# Shaping a minibinder for endoribonuclease YbeY

Target, YbeY from a candidate division TA06 bacterium: MEIYVKGLPEKCGVKPGDVKQIARHVLTKEEVDCELAVIFVDDAAMSDLNHQYTKREGTTDVLAFSAREGKDSEYSGHVLGDVFVSLDRAREQAKELGHSFRRELLFLVLHGLLHLLGYDHKSMPKKIERLEKELAILPIRNKSRSRRKM

Starting binder, 69 residues: MPEFLKFPSKYPLYLITSFQANRLGRQAKKRGELKEFFEYAEKVIKEKEEKGFLEDAEEVRKVVEKFRQ

Co-folded model of the target and the binder:
């Protein structure tokens, strides 16, 4: 498996290794050997992506581009897809939810990865909660997030 | 549209990373589409340079050069 990480700012509380550890853990549990990218962007870049692919205006917090769905799946082969995370939206959401920027970034990474793997919104909160407990890189229990819909 | 572009053709060019460029190069080589890949990659590099992402553009350039050899 090959996991690419780009765009994390200095001193944000998250290292590329944290993101890679999460992705390796999830892919190992799902028994998937693939390549994927997790790319952190600002709201300007996320707005361009969101407009181009969803036809919605403005920004969003995470976009997952699955290579395994639809007619594009035959093209992609070993590629699972790409996850884009907005640093600006993550920062705002961390303030709104009353937890750290690190906790919000890692939550959005998990959420995007599960979208790439085809999980629906009904199963995702419980799955994320279980994964966060298994991943010793989250030092504080973050049960409050499990009640939010994404 | 060449087959190698179907998946990542949906991203704005300036957001194509060196990792994705390597992915595209491998697919283009497999399909005999390297000429089209080089043309696409030059557009990616040009947009990154125009937006001031010079280090990112150089990373893509290094990946593209592997496929010229």
């Amino acid at each position: 498996m090959e996991i690419y990480v780009k765009g994390l700012p200095e001193k944000c509380g998250v290292k590329p290794g944290d993101v890679k550890q999460i992705a390796r853990h999830v892919l190992t549990k799902e028994e998937v050997d693939c390549e994927l990218a997790v790319i952190f962007v600002d709201d300007a870049a996320m707005s361009d992506l969101n407009h181009q692919y969803t036809k919605r205006e403005g920004t969003t917090d995470v976009l997952a581009f699955s290579a395994r769905e639809g007619k594009d799946s035959e093209y992609s082969g070993h590629v699972l897809g790409d996850v884009f995370v907005s640093l600006d939206r993550a920062r705002e959401q961390a303030k709104e939810l009353g937890h750290s920027f690190r906790r919000e970034l890692l939550f959005l990474v998990l959420h995007g990865l599960l979208h790439l793997l085809g999980y629906d919104h009904k199963s995702m909160p419980k799955k994320i909660e279980r994964l966060e407990k298994e991943l010793a890189i989250l030092p504080i229990r973050n049960k409050s997030r499990s009640r939010r819909k994404m | 549209m060449p087959e190698f572009l179907k998946f990542p053709s949906k991203y704005p060019l300036y957001l194509i990373t060196s990792f994705q460029a390597n992915r595209l190069g491998r697919q283009a080589k497999k399909r005999g589409e390297l000429k089209e890949f080089f043309e696409y990659a030059e557009k990616v590099i040009k947009e990154k340079e125009e937006k001031g992402f010079l280090e990112d553009a150089e990373e893509v350039r290094k990946v593209v050069e592997k496929f010229r050899q």

The target site spans helices, strands and loops. It combines hydrophobic residues (Leu49, Phe65, Phe84), acidic ones (Glu35, Asp48, Asp82) and the basic Lys6.

All structures and outcomes here are computed rather than measured, so real binding may differ. Each trial makes swaps in the best binder so far, called the reference.

## 1. E3A and Q20H

Binder Glu3 grazes target Tyr75, while Gln20, in the binder's second helix, hydrogen-bonds to target Asp82. In the prediction, these swaps seem favorable to binding.

Ala3 has no lasting contact, His20 keeps the hydrogen bond, and binder Phe7 and Tyr14 gain packing. Removing a negative charge near an acidic surface may help, though neither swap is isolated. Both enter the reference.

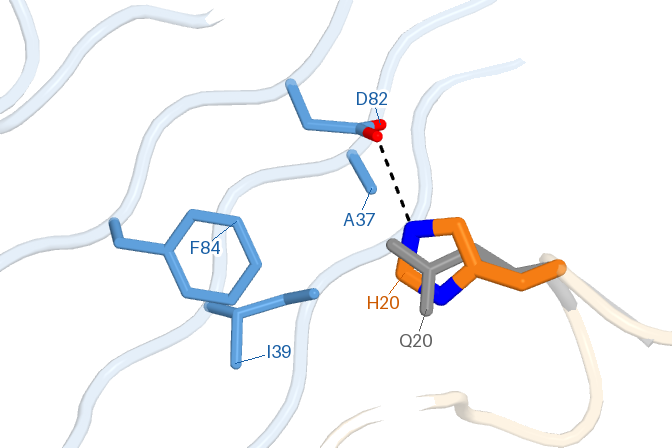
Q20H near target Asp82 and Phe84, with the old side chain gray, the new one orange and target residues blue. Dashes in these pictures mark polar contacts in a single prediction; the text follows the consensus of the predictions, so the two can differ.

## 2. K10R and P12I

Binder Lys10 touches target Gln52 and Tyr53; Pro12, in the binder's loop, rests against target Asp48, Leu49 and Gln52. We'd expect this variant to bind more weakly than the reference.

Arg10 finds no stable partner, and both Ile12 and binder Tyr11 lose target Leu49. Without proline's ring, the loop may sit less snugly.

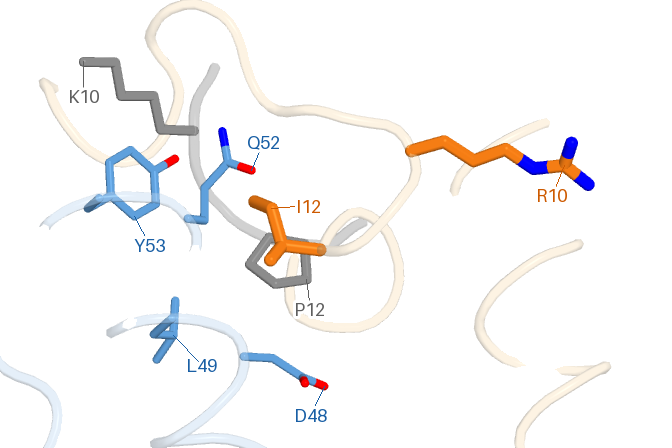
P12I and K10R beside target Asp48, Leu49, Gln52 and Tyr53.

## 3. P12Y and F19R

Binder Pro12 meets the target helix around Leu49, and binder Phe19 lies across target Tyr4, Leu36 and Ala37. The predicted call is far worse.

No reliable bound arrangement emerges, so new contacts are unknown. Crowding the loop or replacing an aromatic ring with a charge could each be responsible.

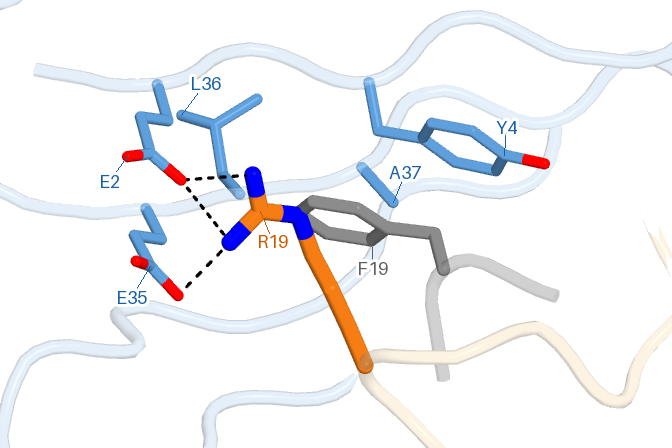
F19R with target Glu2, Tyr4, Glu35, Leu36 and Ala37.

## 4. P8V and K10R

In the binder's first helix, Pro8 has no regular target partner; Lys10 touches target Tyr53 and makes a backbone hydrogen bond with target Gln52. Computed affinity is higher than the reference's.

Arg10 keeps both contacts and adds target Phe65, while Val8 stays off the target. Since K10R also appears in trial 2, its companion swap seems to matter. Both swaps are carried forward.

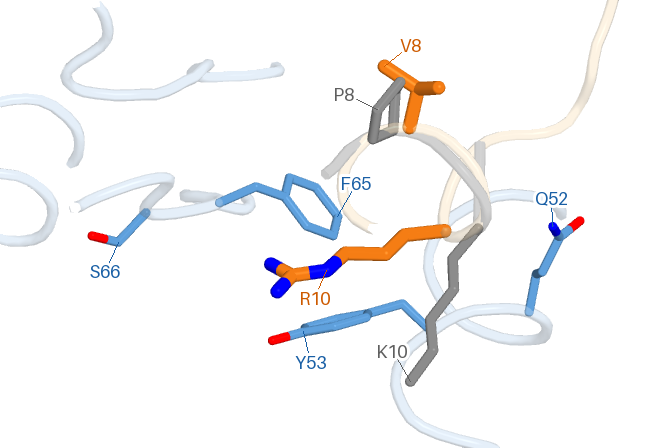
K10R and P8V with target Gln52, Tyr53 and Phe65.

## 5. V8Y and P12G

Binder Val8 makes no sustained contact, whereas binder Pro12 sits against target Asp48, Leu49 and Gln52. The model expects binding to fall.

Tyr8 only brushes target Asp82, and Gly12 scarcely reaches target Gln52. Glycine probably costs both packing surface and loop rigidity.

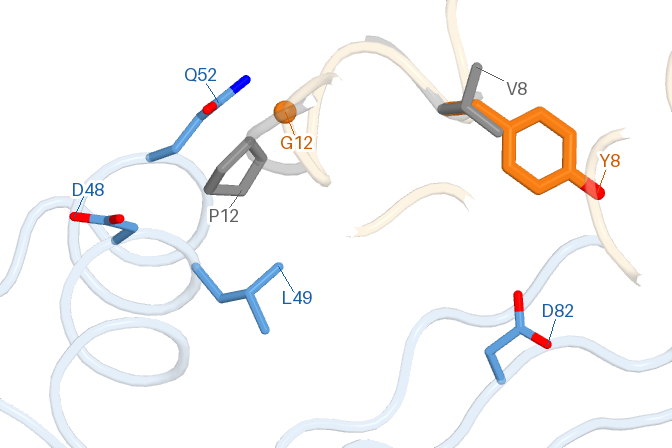
P12G and V8Y near target Asp48, Leu49, Gln52 and Asp82.

## 6. Y11N and D56G

Binder Tyr11 nestles among target Leu49, Phe65 and Phe84 and hydrogen-bonds to target Asp82. Asp56, in the binder's fourth helix, forms a salt bridge with target Lys6. As modelled, the swaps seem highly unfavorable to binding.

The binder cannot be placed with confidence, plausibly because an aromatic anchor and a charge pair vanish together.

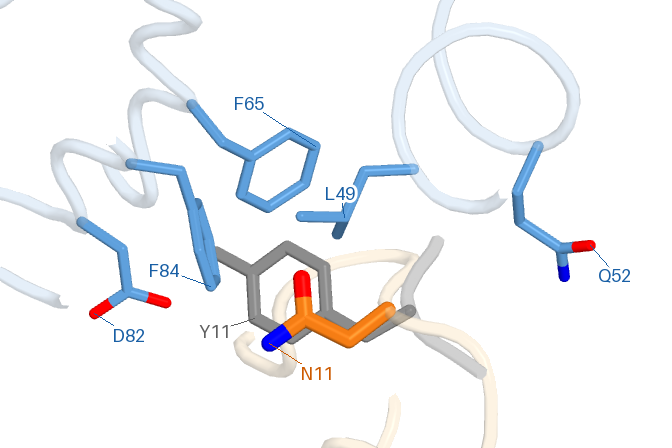
Y11N with target Leu49, Phe65, Asp82 and Phe84.

## 7. S9E and Y11F

Binder Ser9 makes a backbone hydrogen bond with target Gln52; binder Tyr11 bonds to target Asp82 amid hydrophobic neighbors. We'd expect weaker binding than the reference's.

Glu9 preserves the backbone bond. Phe11 keeps target Phe65 and Phe84 but loses Leu49 and Asp82. The missing hydroxyl is a likely cause, though the added charge may contribute.

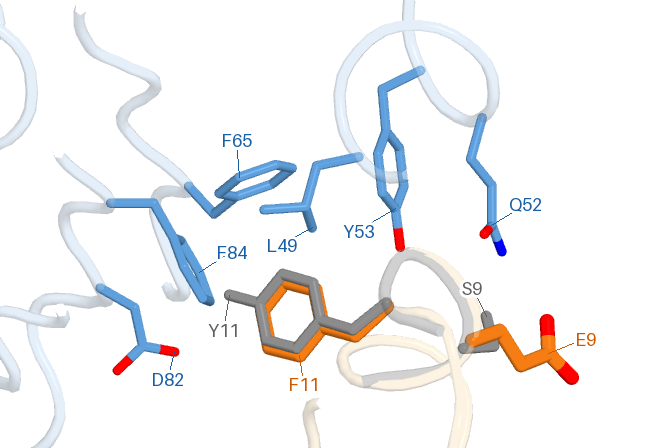
Y11F and S9E near target Gln52, Phe65, Asp82 and Phe84.

## 8. L15M and T17W

In the binder's loop, Leu15 touches target Ala45 and Leu49, and Thr17 touches target Tyr4 and Lys6. The predicted call is worse.

Met15 adds target Phe84, and Trp17 trades target Tyr4 for Ile39. Binder Phe19 and His20 both lose some packing, suggesting that extra bulk displaces neighbors.

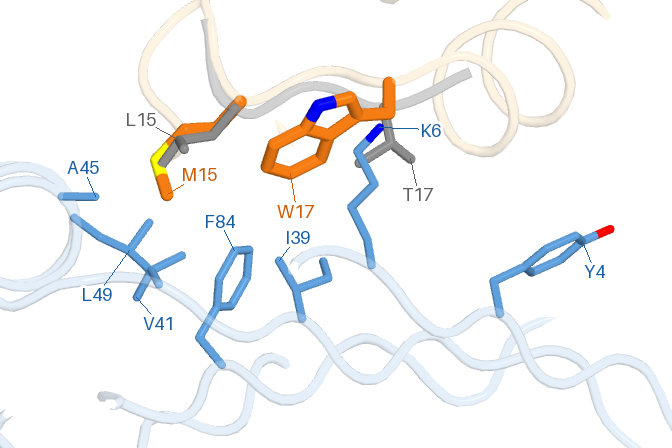
T17W and L15M with target Tyr4, Lys6, Ile39, Leu49 and Phe84.

## 9. L15F and H20N

Binder Leu15 lies against target Ala45 and Leu49; binder His20 both leans on and hydrogen-bonds to target Asp82. Computed affinity is much lower than the reference's.

Asn20 keeps only the hydrogen bond. Phe15 reaches target Phe84, but binder Tyr11 and Pro12 lose target Leu49, as though the larger ring wedges the loop away.

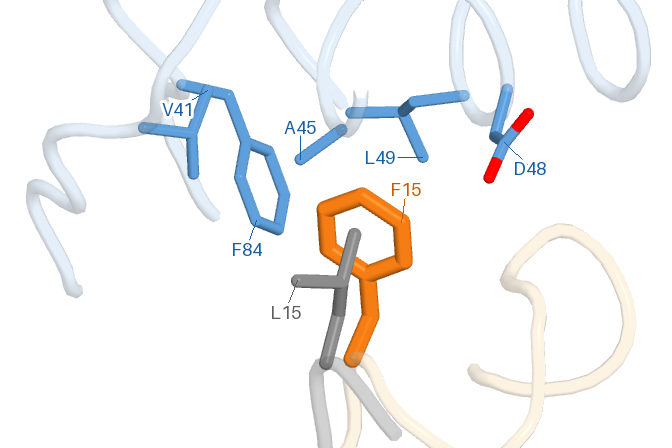
L15F beside target Ala45, Asp48, Leu49 and Phe84.

## 10. S9T and Y11F

Binder Ser9 has its backbone bond with target Gln52, and binder Tyr11 offers its hydroxyl to target Asp82. The model expects binding to fall sharply.

Thr9 keeps its bond, and Phe11 retains the ring's packing but cannot hydrogen-bond to target Asp82. Together with trial 7, this points to the hydroxyl, although the contacts do not explain the larger drop.

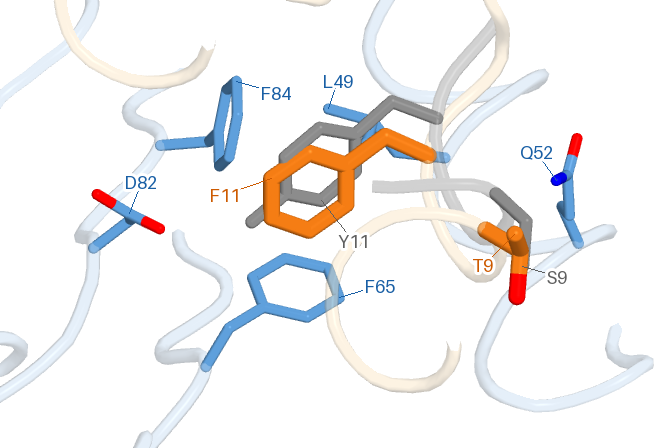
Y11F and S9T near target Leu49, Gln52, Phe65 and Asp82.

## 11. Q27V and D56N

Binder Gln27 has no persistent contact, while binder Asp56 pairs with target Lys6. In the prediction, the swaps seem strongly unfavorable to binding.

Val27 gains target Tyr75, Asn56 reduces the salt bridge to a hydrogen bond, and binder Thr17 and Phe19 lose some strand contacts. The lost charge may outweigh the new packing.

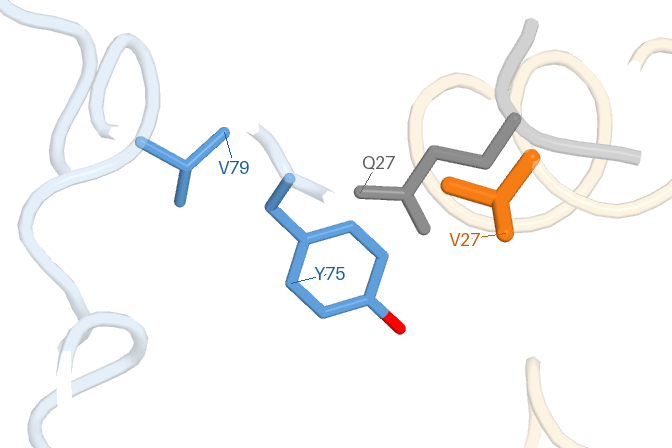
Q27V with target Tyr75 and Val79.

## 12. F7Q and P12V

Binder Phe7 covers target Phe65, Ser66 and Ala67; binder Pro12 meets target Asp48, Leu49 and Gln52. We'd expect far weaker binding than the reference's.

Val12 keeps proline's partners, but Gln7 merely skims target Tyr75, and binder Tyr11 loses target Leu49. A flexible amide probably cannot replace the ring's broad nonpolar face.

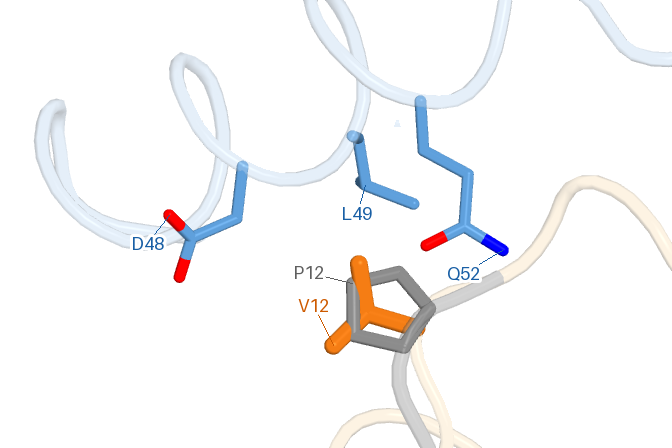
P12V beside target Asp48, Leu49 and Gln52.

## 13. Y11I and R23L

Binder Tyr11 spans the target's hydrophobic patch and Asp82. Binder Arg23 forms salt bridges with target Glu35 and Asp82 and touches target Val79. The predicted call is worse.

Ile11 retains only target Phe65 and Phe84, and Leu23 only target Val79. Purely nonpolar side chains likely serve this partly acidic surface poorly.

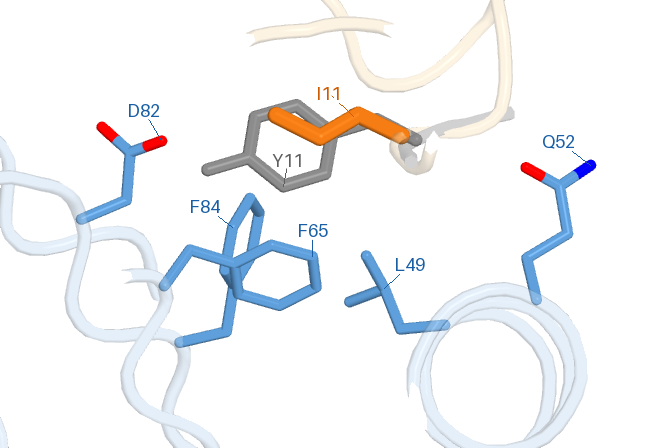
Y11I with target Leu49, Phe65, Asp82 and Phe84.

## 14. T17D and R26Q

Binder Thr17 rests on target Tyr4 and Lys6, and binder Arg26 pairs with target Glu35. Computed affinity is far lower than the reference's.

Asp17 gains a salt bridge to target Lys6 but leaves Tyr4, Gln26 disengages, and binder Phe19 and His20 shed some packing. The new charge pair apparently cannot make up for the disturbed fit.

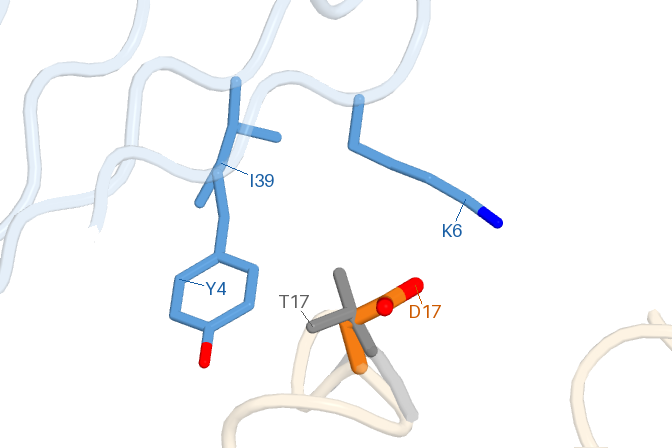
T17D near target Tyr4, Lys6 and Ile39.

## 15. L15F and D56F

Binder Leu15 contacts target Ala45 and Leu49, while binder Asp56 bridges to target Lys6. The model expects binding to fall steeply.

Phe15 adds target Phe84, and Phe56 lies against target Lys6 without balancing its charge. Either loop crowding or the lost salt bridge could account for the drop.

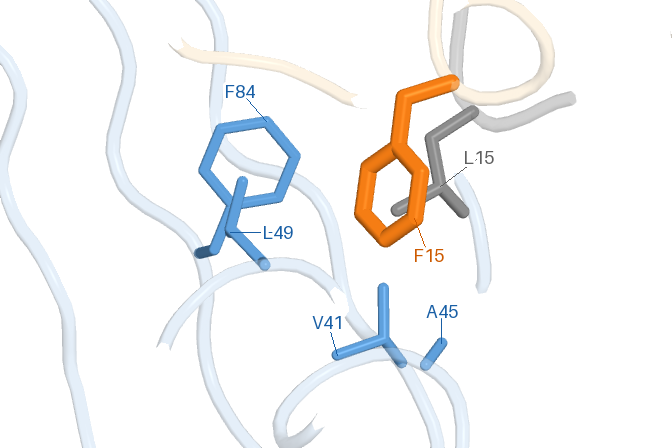
L15F with target Val41, Ala45, Leu49 and Phe84.

## 16. R23Q and E33Q

Binder Arg23 pairs with target Glu35 and Asp82; Glu33, in the binder's third helix, has no regular contact. As modelled, the swaps seem favorable to binding.

Gln23 hydrogen-bonds to target Glu35 and Ser76 and fits against target Tyr75 and Val79. Binder Ala3, Phe7 and Val8 gain packing, although binder Arg26 loses its salt bridge. The shorter polar side chain may allow a closer fit, and E33Q may ease repulsion from the acidic site. Both swaps are kept.

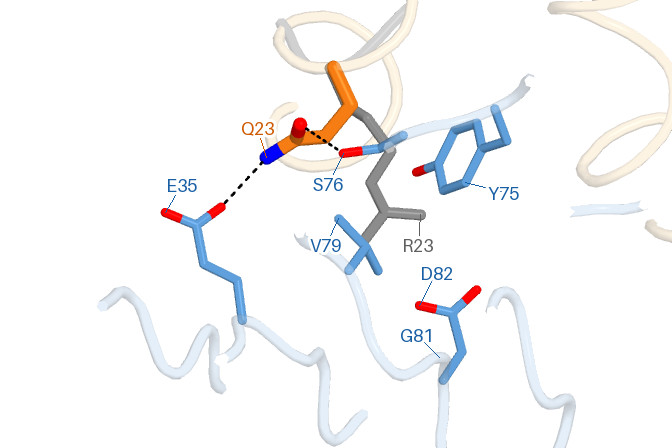
R23Q near target Glu35, Tyr75, Ser76, Val79 and Asp82.

## What this target wants

The best design carries E3A, P8V, K10R, Q20H, R23Q and E33Q. Its interface is confidently modelled, and it is predicted to bind far better than the start.

Final binder: MPAFLKFVSRYPLYLITSFHANQLGRQAKKRGQLKEFFEYAEKVIKEKEEKGFLEDAEEVRKVVEKFRQ

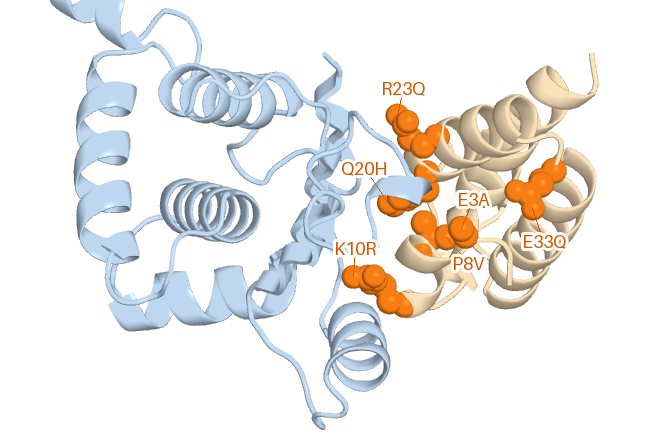
The final complex, with the target pale blue, the binder pale orange and side chains changed from the start as orange spheres.

The predictions favor an aromatic core on the binder: Phe7 over target Phe65, Phe19 across the target's strands, and Tyr11 on the hydrophobic patch with its hydroxyl reaching target Asp82. In the binder's loop, they prefer rigid Pro12, moderately sized Leu15 and small, neutral Thr17.

Around that core, they favor polar binder residues that fit closely: Arg10 along target Tyr53 and Phe65, His20 on target Asp82, Gln23 between target Glu35 and Ser76, and negatively charged Asp56 facing target Lys6.

Because the swaps come in pairs, each preference is an inference. Taken together, the predictions argue against removing the aromatic rings or Tyr11's hydroxyl, loosening or overfilling the loop, and neutralizing Asp56.